# Mutating a minibinder against ornithine carbamoyltransferase

The target was ornithine carbamoyltransferase from Enterobacterales, possibly a single domain of it.

Target sequence: MKNLHNEIMNIIQYAIDNPYQFGTNDCNIIVLKLIDLINGTTALSNRQYTSVKEGIAGLNKEGWNHTGEIVEAYCKPVEAVIDGDIWLDPDNPLIMAVVVSGRVLGVTADHDGFELQPKPTKGKYYRVRKHIDG

Starting binder sequence: SYEEELRRFEREKQEFKDIVLDVLDESGGNPEKNERAQRASRALGAAQKATTPEELEAAIRIFFPPGQ

Predicted structure:
């Protein structure tokens, strides 16, 4: 069995090392990969889309308005954060980030990649619940 | 009938969501690219939460403010 923290860091490192791309390296897919990793599942992150509209349409077909609803369903709110926790923007359903090393994995200003950024002062933090299906 | 009104509401909600999603995709999925993209992103969030025609109208006014 692989070390979970190392697998989380592998997801984060992939995001940093590759350009932003809908469906493979965007903030939603990174969060969904993290939830799948911790739960030992594959279905949440198994998606193909090349645009925001296409991504949302796929979620809508499954009964979700946006990825934040999946986060709320699979995660619990937390006050003190650890690596792998998820930050959700309070107003914008498209903005979320993974916590790592006291920072967040944020999209660059040019929207072409990811970098570590200071934690936002607004919004909520969540931790993936383990073993939801037992 | 109530069912017909609900179907009309959901159709109108989806039509508006499609407009703002197209704007977001024109900005490369960047909700902070410019003021229009920022309005589209906020309006999307409000529209997704809307369960009444009044709430949907409020979301629409975020994207199409009066006196623009």

All structures and outcomes here were computed predictions, and none was checked by experiment.

## The first helix and the loop after it

The starting binder served as the first working design. Variant 1 changed it by Asp25Leu+Gly28Glu+Asn30Thr. Asp25, in the binder's first helix, had rested against the target's Ser51 and Val52 and hydrogen-bonded to the backbone of Val52 and Lys53. In the following loop, Gly28 had grazed the target's Phe22 and His111, and Asn30 had leaned on that same histidine.

The variant was far inferior by the score and could not be placed reliably on the target. Leucine's side chain cannot accept hydrogen bonds from backbone NH groups, so losing the aspartate was a plausible cause, although the loop mutations may also have contributed.

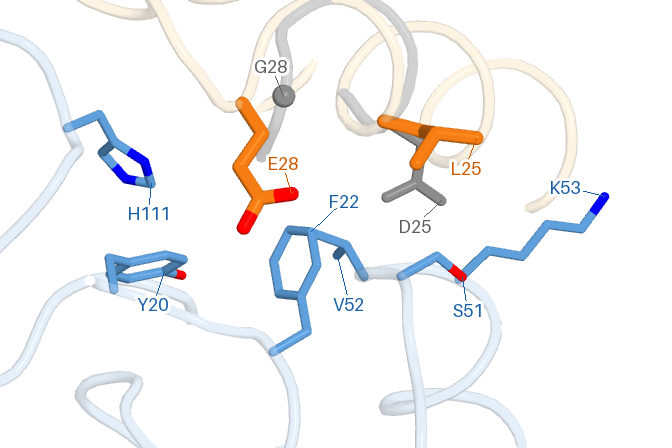
Asp25Leu and Gly28Glu overlaid on the earlier pose near target Phe22, Ser51, Val52, Lys53 and His111, with old side chains gray, new ones orange and target residues blue. Each close-up shows one of several predicted models, with close polar atoms joined by dashes; the text goes by what most predictions agree on, which may be fewer bonds.

Variant 2, Leu21Ile+Leu24Lys, altered two leucines in the first helix. Leu21 had contacted the target's Lys53 and Ile56, and Leu24 had met the target's Leu94. The calculation strongly disfavored the pair and gave no dependable binding arrangement. A likely difficulty was the lysine, whose charged end is costly to bury against a nonpolar neighbor.

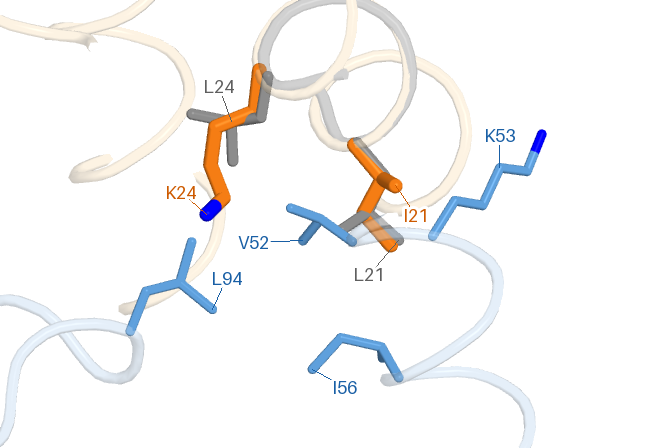
Leu21Ile and Leu24Lys overlaid on the earlier pose, with target Val52, Lys53, Ile56 and Leu94.

Variant 3 carried Leu21Ile alone, replacing the leucine beside target Lys53 and Ile56. It was about level by the score and was not kept. Isoleucine retained both partners and added the target's Val52. Elsewhere, binder Gln48 reached target His66, while binder Asp18 lost contact with target Lys53. Because isoleucine was tolerated here, Leu24Lys became the likelier problem in variant 2.

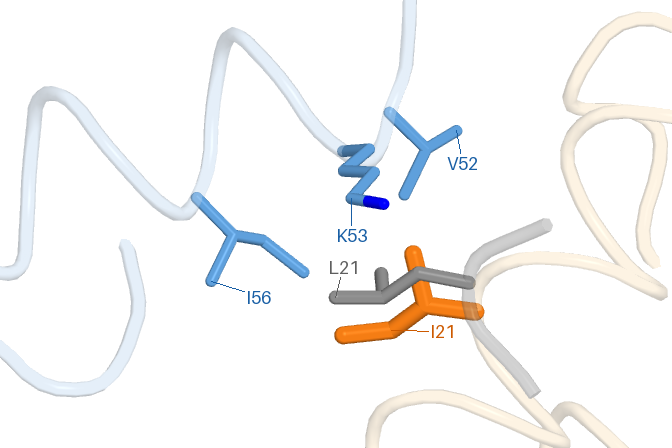
Leu21Ile with target Val52, Lys53 and Ile56.

In variant 4, Leu24Val+Gly29Pro shortened the leucine facing target Leu94 and replaced a loop glycine that had brushed target Phe22, Val52 and His111. The result was much inferior by the score, with no trustworthy model of the complex. Glycine permits backbone angles that other residues, especially proline, adopt poorly, so the loop may have been distorted. This variant could not separate that effect from the valine's.

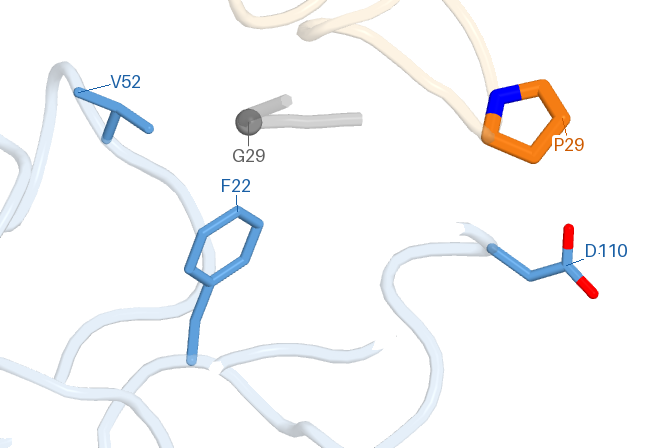
Gly29Pro overlaid on the earlier pose, with target Phe22, Val52 and Asp110.

## Contacts from both interface helices

Variant 5 combined Leu21Phe+Gly29Ala+Gln48Asp. Leu21 had lain against target Lys53 and Ile56, and Gly29 near target Phe22, Val52 and His111. Gln48, in the second helix, had touched the target's Asn65 and hydrogen-bonded to its backbone. The calculation heavily disfavored this set and left its placement uncertain. Aspartate may have been too short to keep the hydrogen bond, or the larger residues at 21 and 29 may have crowded their surroundings.

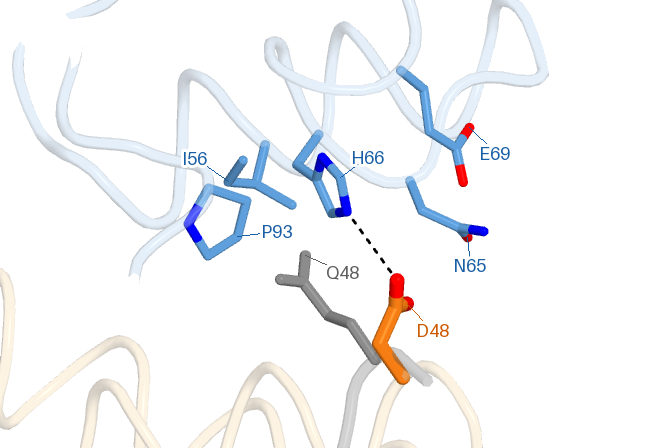
Gln48Asp with target Ile56, Asn65, His66, Glu69 and Pro93.

Leu21Met+Ser41Leu, variant 6, again changed the leucine next to target Lys53 and Ile56, along with a second-helix serine that had hydrogen-bonded to target Asn92. By the score it was far inferior, and its contacts could not be assigned. Leucine might not have fitted the space the serine occupied, though a cost from the flexible methionine could not be excluded.

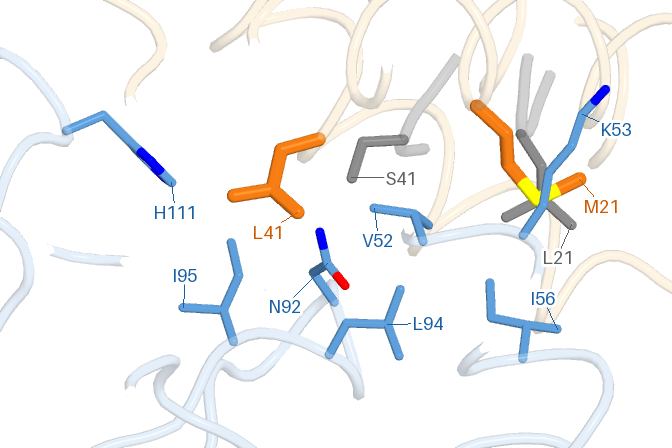
Leu21Met and Ser41Leu with target Val52, Lys53, Ile56, Asn92 and Leu94.

Variant 7 was Leu21Tyr+Asp25Leu+Ser41Phe. On the target, the old residues had respectively touched Lys53 and Ile56, bonded to the backbone of Val52 and Lys53, and bonded to Asn92. It was sharply disfavored by the calculation, and no credible complex emerged. The added aromatic bulk and the lost hydrogen-bonding groups were both reasonable explanations.

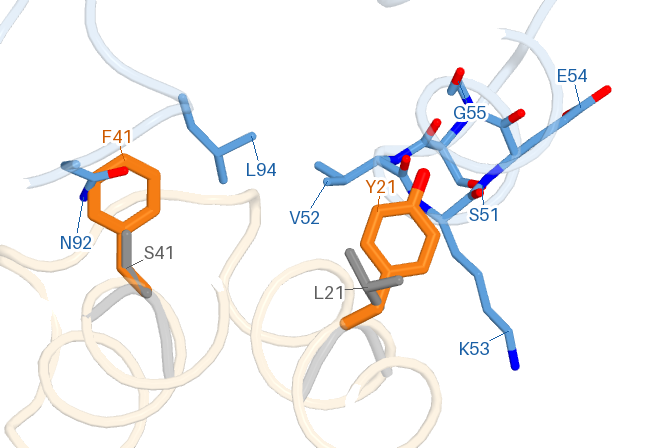
Ser41Phe and Leu21Tyr overlaid on the earlier pose, with target Val52, Lys53, Asn92 and Leu94.

## The loop facing target Ile95 and His111

Variant 8 introduced Val23Ala+Gly29Lys+Ala58Arg. Neither Val23, in the first helix, nor Ala58, in the third, had made lasting contact with the target, whereas Gly29 had skimmed its Phe22, Val52 and His111. The variant was inferior by the score, though less severely than the earlier losses, and had no reliable placement. Losing the glycine may have disturbed the loop, or the other mutations may have affected the binder's own fold.

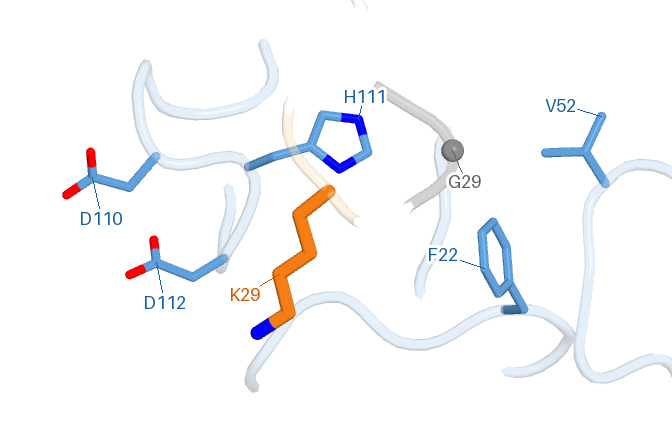
Gly29Lys overlaid on the earlier pose, with target Phe22, Val52, Asp110, His111 and Asp112.

Both mutations of variant 9, Gly29Thr+Pro31Val, lay in the loop. Gly29 had made its light contacts with target Phe22, Val52 and His111, and Pro31 had sat against target Ile95. The calculation disfavored the variant by a wide margin and did not settle on a binding mode. Glycine and proline often define the shape of a turn, which two β-branched residues may have been unable to reproduce.

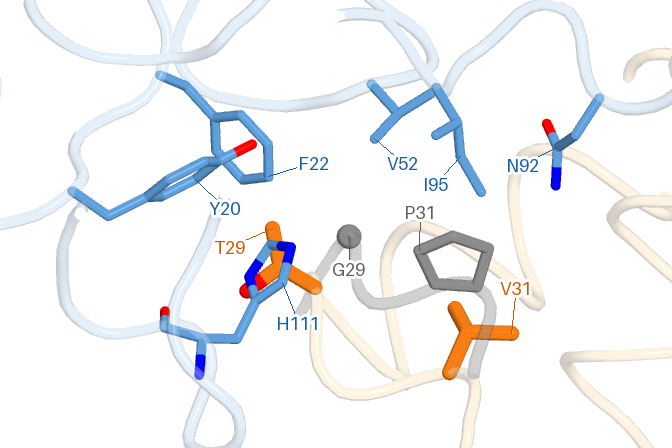
Gly29Thr and Pro31Val overlaid on the earlier pose, with target Phe22, Val52, Ile95 and His111.

Variant 10, Asp18Glu+Leu24Lys+Asn30Ile, replaced residues that had contacted the target's Lys53, Leu94 and His111, respectively. It proved greatly inferior by the score, and its position on the target was unresolved. As in variant 2, a charge beside target Leu94 was a suspect, although the other mutations were not tested separately.

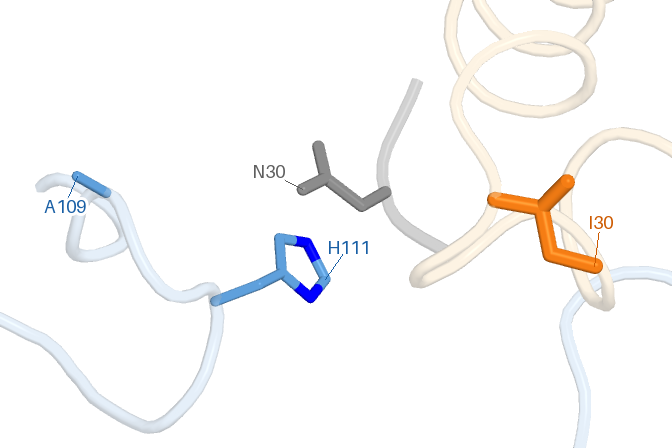
Asn30Ile overlaid on the earlier pose, with target Ala109 and His111.

## Around target Asn92, Leu94 and Lys53

Variant 11 made the single mutation Ser41Gly, at the serine that had hydrogen-bonded to target Asn92. The calculation favored it, and it became the working design. Gly41 only lightly touched the target's Asp91, Asn92 and Pro93, but the neighboring binder residue Arg42 gained a contact with Asp91.

Glycine usually destabilizes a helix, and here it also gave up the serine's hydroxyl. Removing the side chain probably let the second helix fit better against this target loop, outweighing those costs. That reading also agreed with the poor results of variants carrying leucine or phenylalanine here.

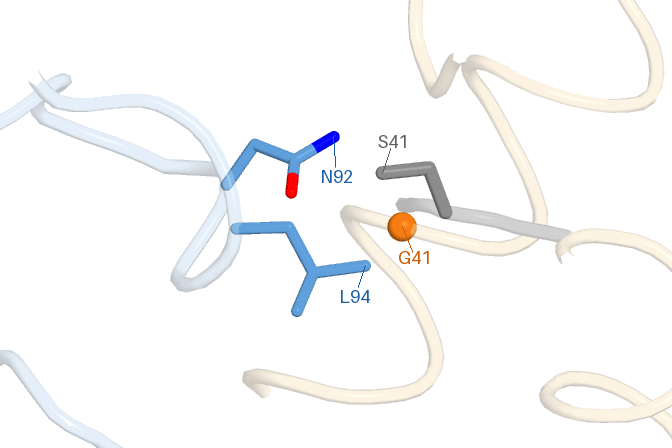
Ser41Gly with target Asn92 and Leu94.

Variant 12 added Lys17Met+Leu21Ile to the first helix. Lys17 had only just reached target Asn60, and Leu21 had rested on target Lys53 and Ile56. This variant was superior by the score, and both mutations were carried forward. Ile21 again extended its contacts to target Val52, while Met17 had no steady partner on the target. Binder Asp18 lost its contact with target Lys53, and binder Asp22 lost its salt bridge to that lysine.

The contacts did not clearly explain the gain. Leu21Ile had been neutral in the starting design, so the difference could have come from the methionine or from the combination with Gly41.

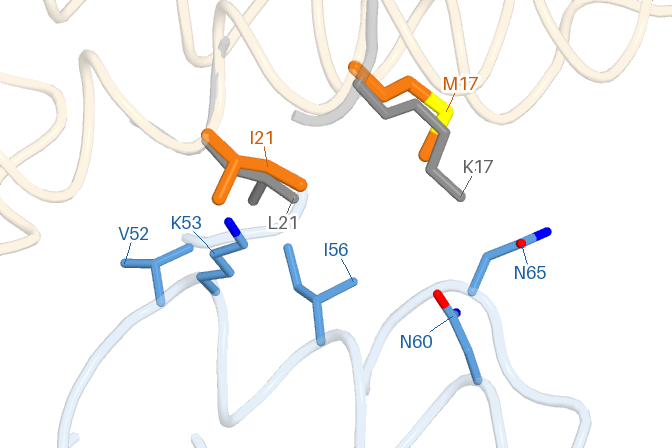
Leu21Ile and Lys17Met with target Val52, Lys53, Ile56, Asn60 and Asn65.

Variant 13 brought in Arg11Ala+Leu24Val+Lys49Arg. Leu24 had touched target Leu94, while Arg11 in the first helix and Lys49 in the second had no persistent target contacts. Favored by the calculation, the variant replaced the working design. Val24 still met target Leu94, and Arg49 grazed target Asp91. The salt bridge from binder Asp22 to target Lys53 returned, and binder Leu44 came against target Leu94.

The smaller valine may have let target Leu94 settle between the helices while keeping a nonpolar partner, but no single mutation could be credited. Its presence here also pointed toward Gly29Pro as the trouble in variant 4, although the backgrounds differed.

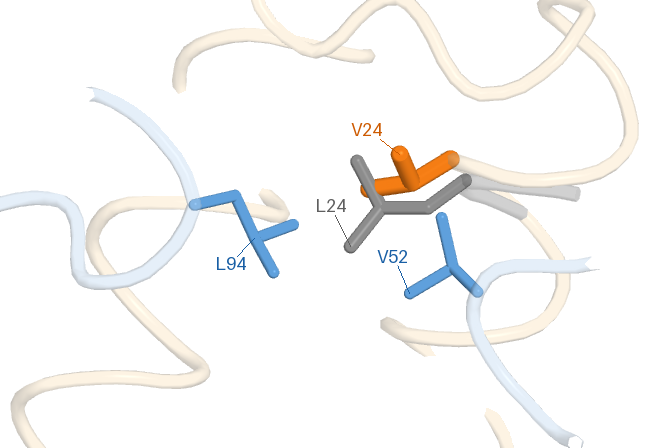
Leu24Val with target Val52 and Leu94.

## The contacts with target Ile95 and Asn65

Glu32Lys, variant 14, reversed the charge of a loop residue that had lain against target Ile95. The calculation had no clear preference, so Glu32 stayed. Lysine made the same contact, suggesting that it relied on the methylene groups both side chains share more than on charge.

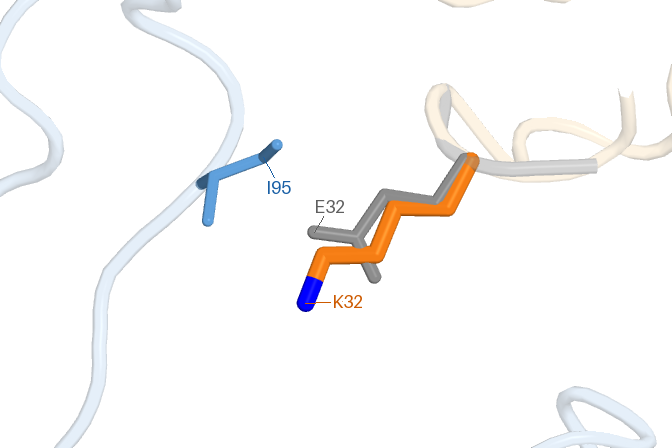
Glu32Lys with target Ile95.

Variant 15 consisted of Asn30Ser+Gly41Ala+Gln48Val. Asn30 had touched target His111, Gly41 had lain close to target Asp91, Asn92 and Pro93, and Gln48 had bonded to the backbone of target Asn65. The variant was far inferior by the score and yielded no convincing complex. Even a methyl group at position 41 may have been too much, but the shorter side chains at 30 and 48 could equally have lost useful contacts.

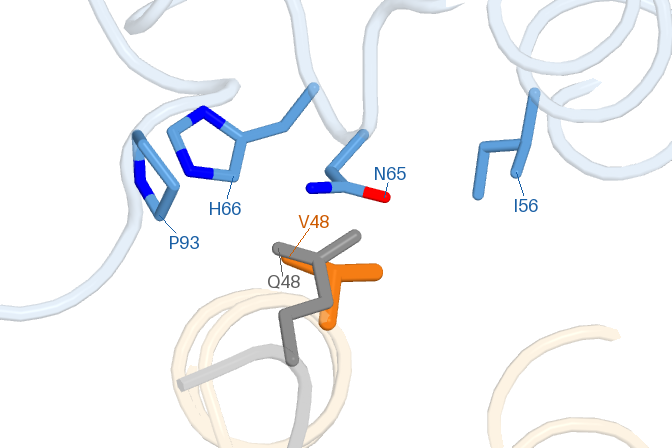
Gln48Val with target Ile56, Asn65, His66 and Pro93.

Variant 16, Gln48Met, changed only the glutamine that had touched and hydrogen-bonded to target Asn65. It roughly tied by the score and was not adopted. Methionine lay against the target's His66 and Pro93 instead. The hydrogen bond therefore appeared replaceable, perhaps because a side chain of similar length could find compensating contacts that aspartate and valine could not reach.

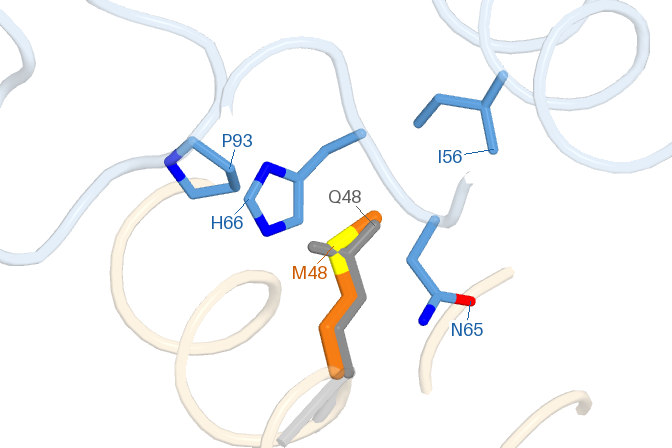
Gln48Met with target Ile56, Asn65, His66 and Pro93.

## The interface as a whole

The best design was variant 13, which carried Arg11Ala+Lys17Met+Leu21Ile+Leu24Val+Ser41Gly+Lys49Arg relative to the start. It was far superior to the starting binder by the score, and its interface was predicted with confidence.

Final binder sequence: SYEEELRRFEAEKQEFMDIVIDVVDESGGNPEKNERAQRAGRALGAAQRATTPEELEAAIRIFFPPGQ

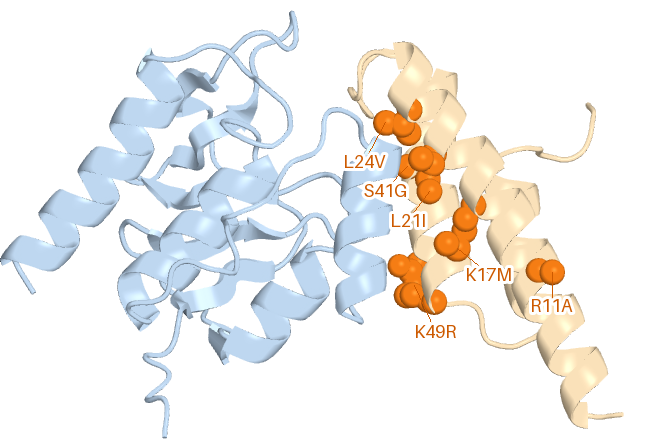
The whole final complex, with the target pale blue, the binder pale orange and the side chains that differ from the start as orange spheres.

On the binder's first helix, the predictions favored modest aliphatic side chains: Ile21 against target Val52, Lys53 and Ile56, and Val24 against target Leu94. Beside them, Asp25 hydrogen-bonded to the target backbone at Val52 and Lys53, and Asp22 paired with that lysine's charge. In the binder's loop, Asn30 met target His111, Pro31 met target Leu94 and Ile95, and position 32 accepted glutamate or lysine.

On the second helix, the predictions favored glycine at 41, the only gain traced to a single mutation. Nearby, Arg42 contacted target Asp91, and the nonpolar Leu44 covered target Pro93 and Leu94. Position 48 suited a long side chain, either glutamine or methionine.

The predictions disfavored variants with an aromatic ring at binder position 21, lysine at 24, leucine at 25, replacements within Gly28 to Pro31, alanine or larger nonpolar residues at 41, or short side chains at 48. Each of those appeared only alongside other mutations, which made them changes to avoid provisionally, with their individual costs unknown.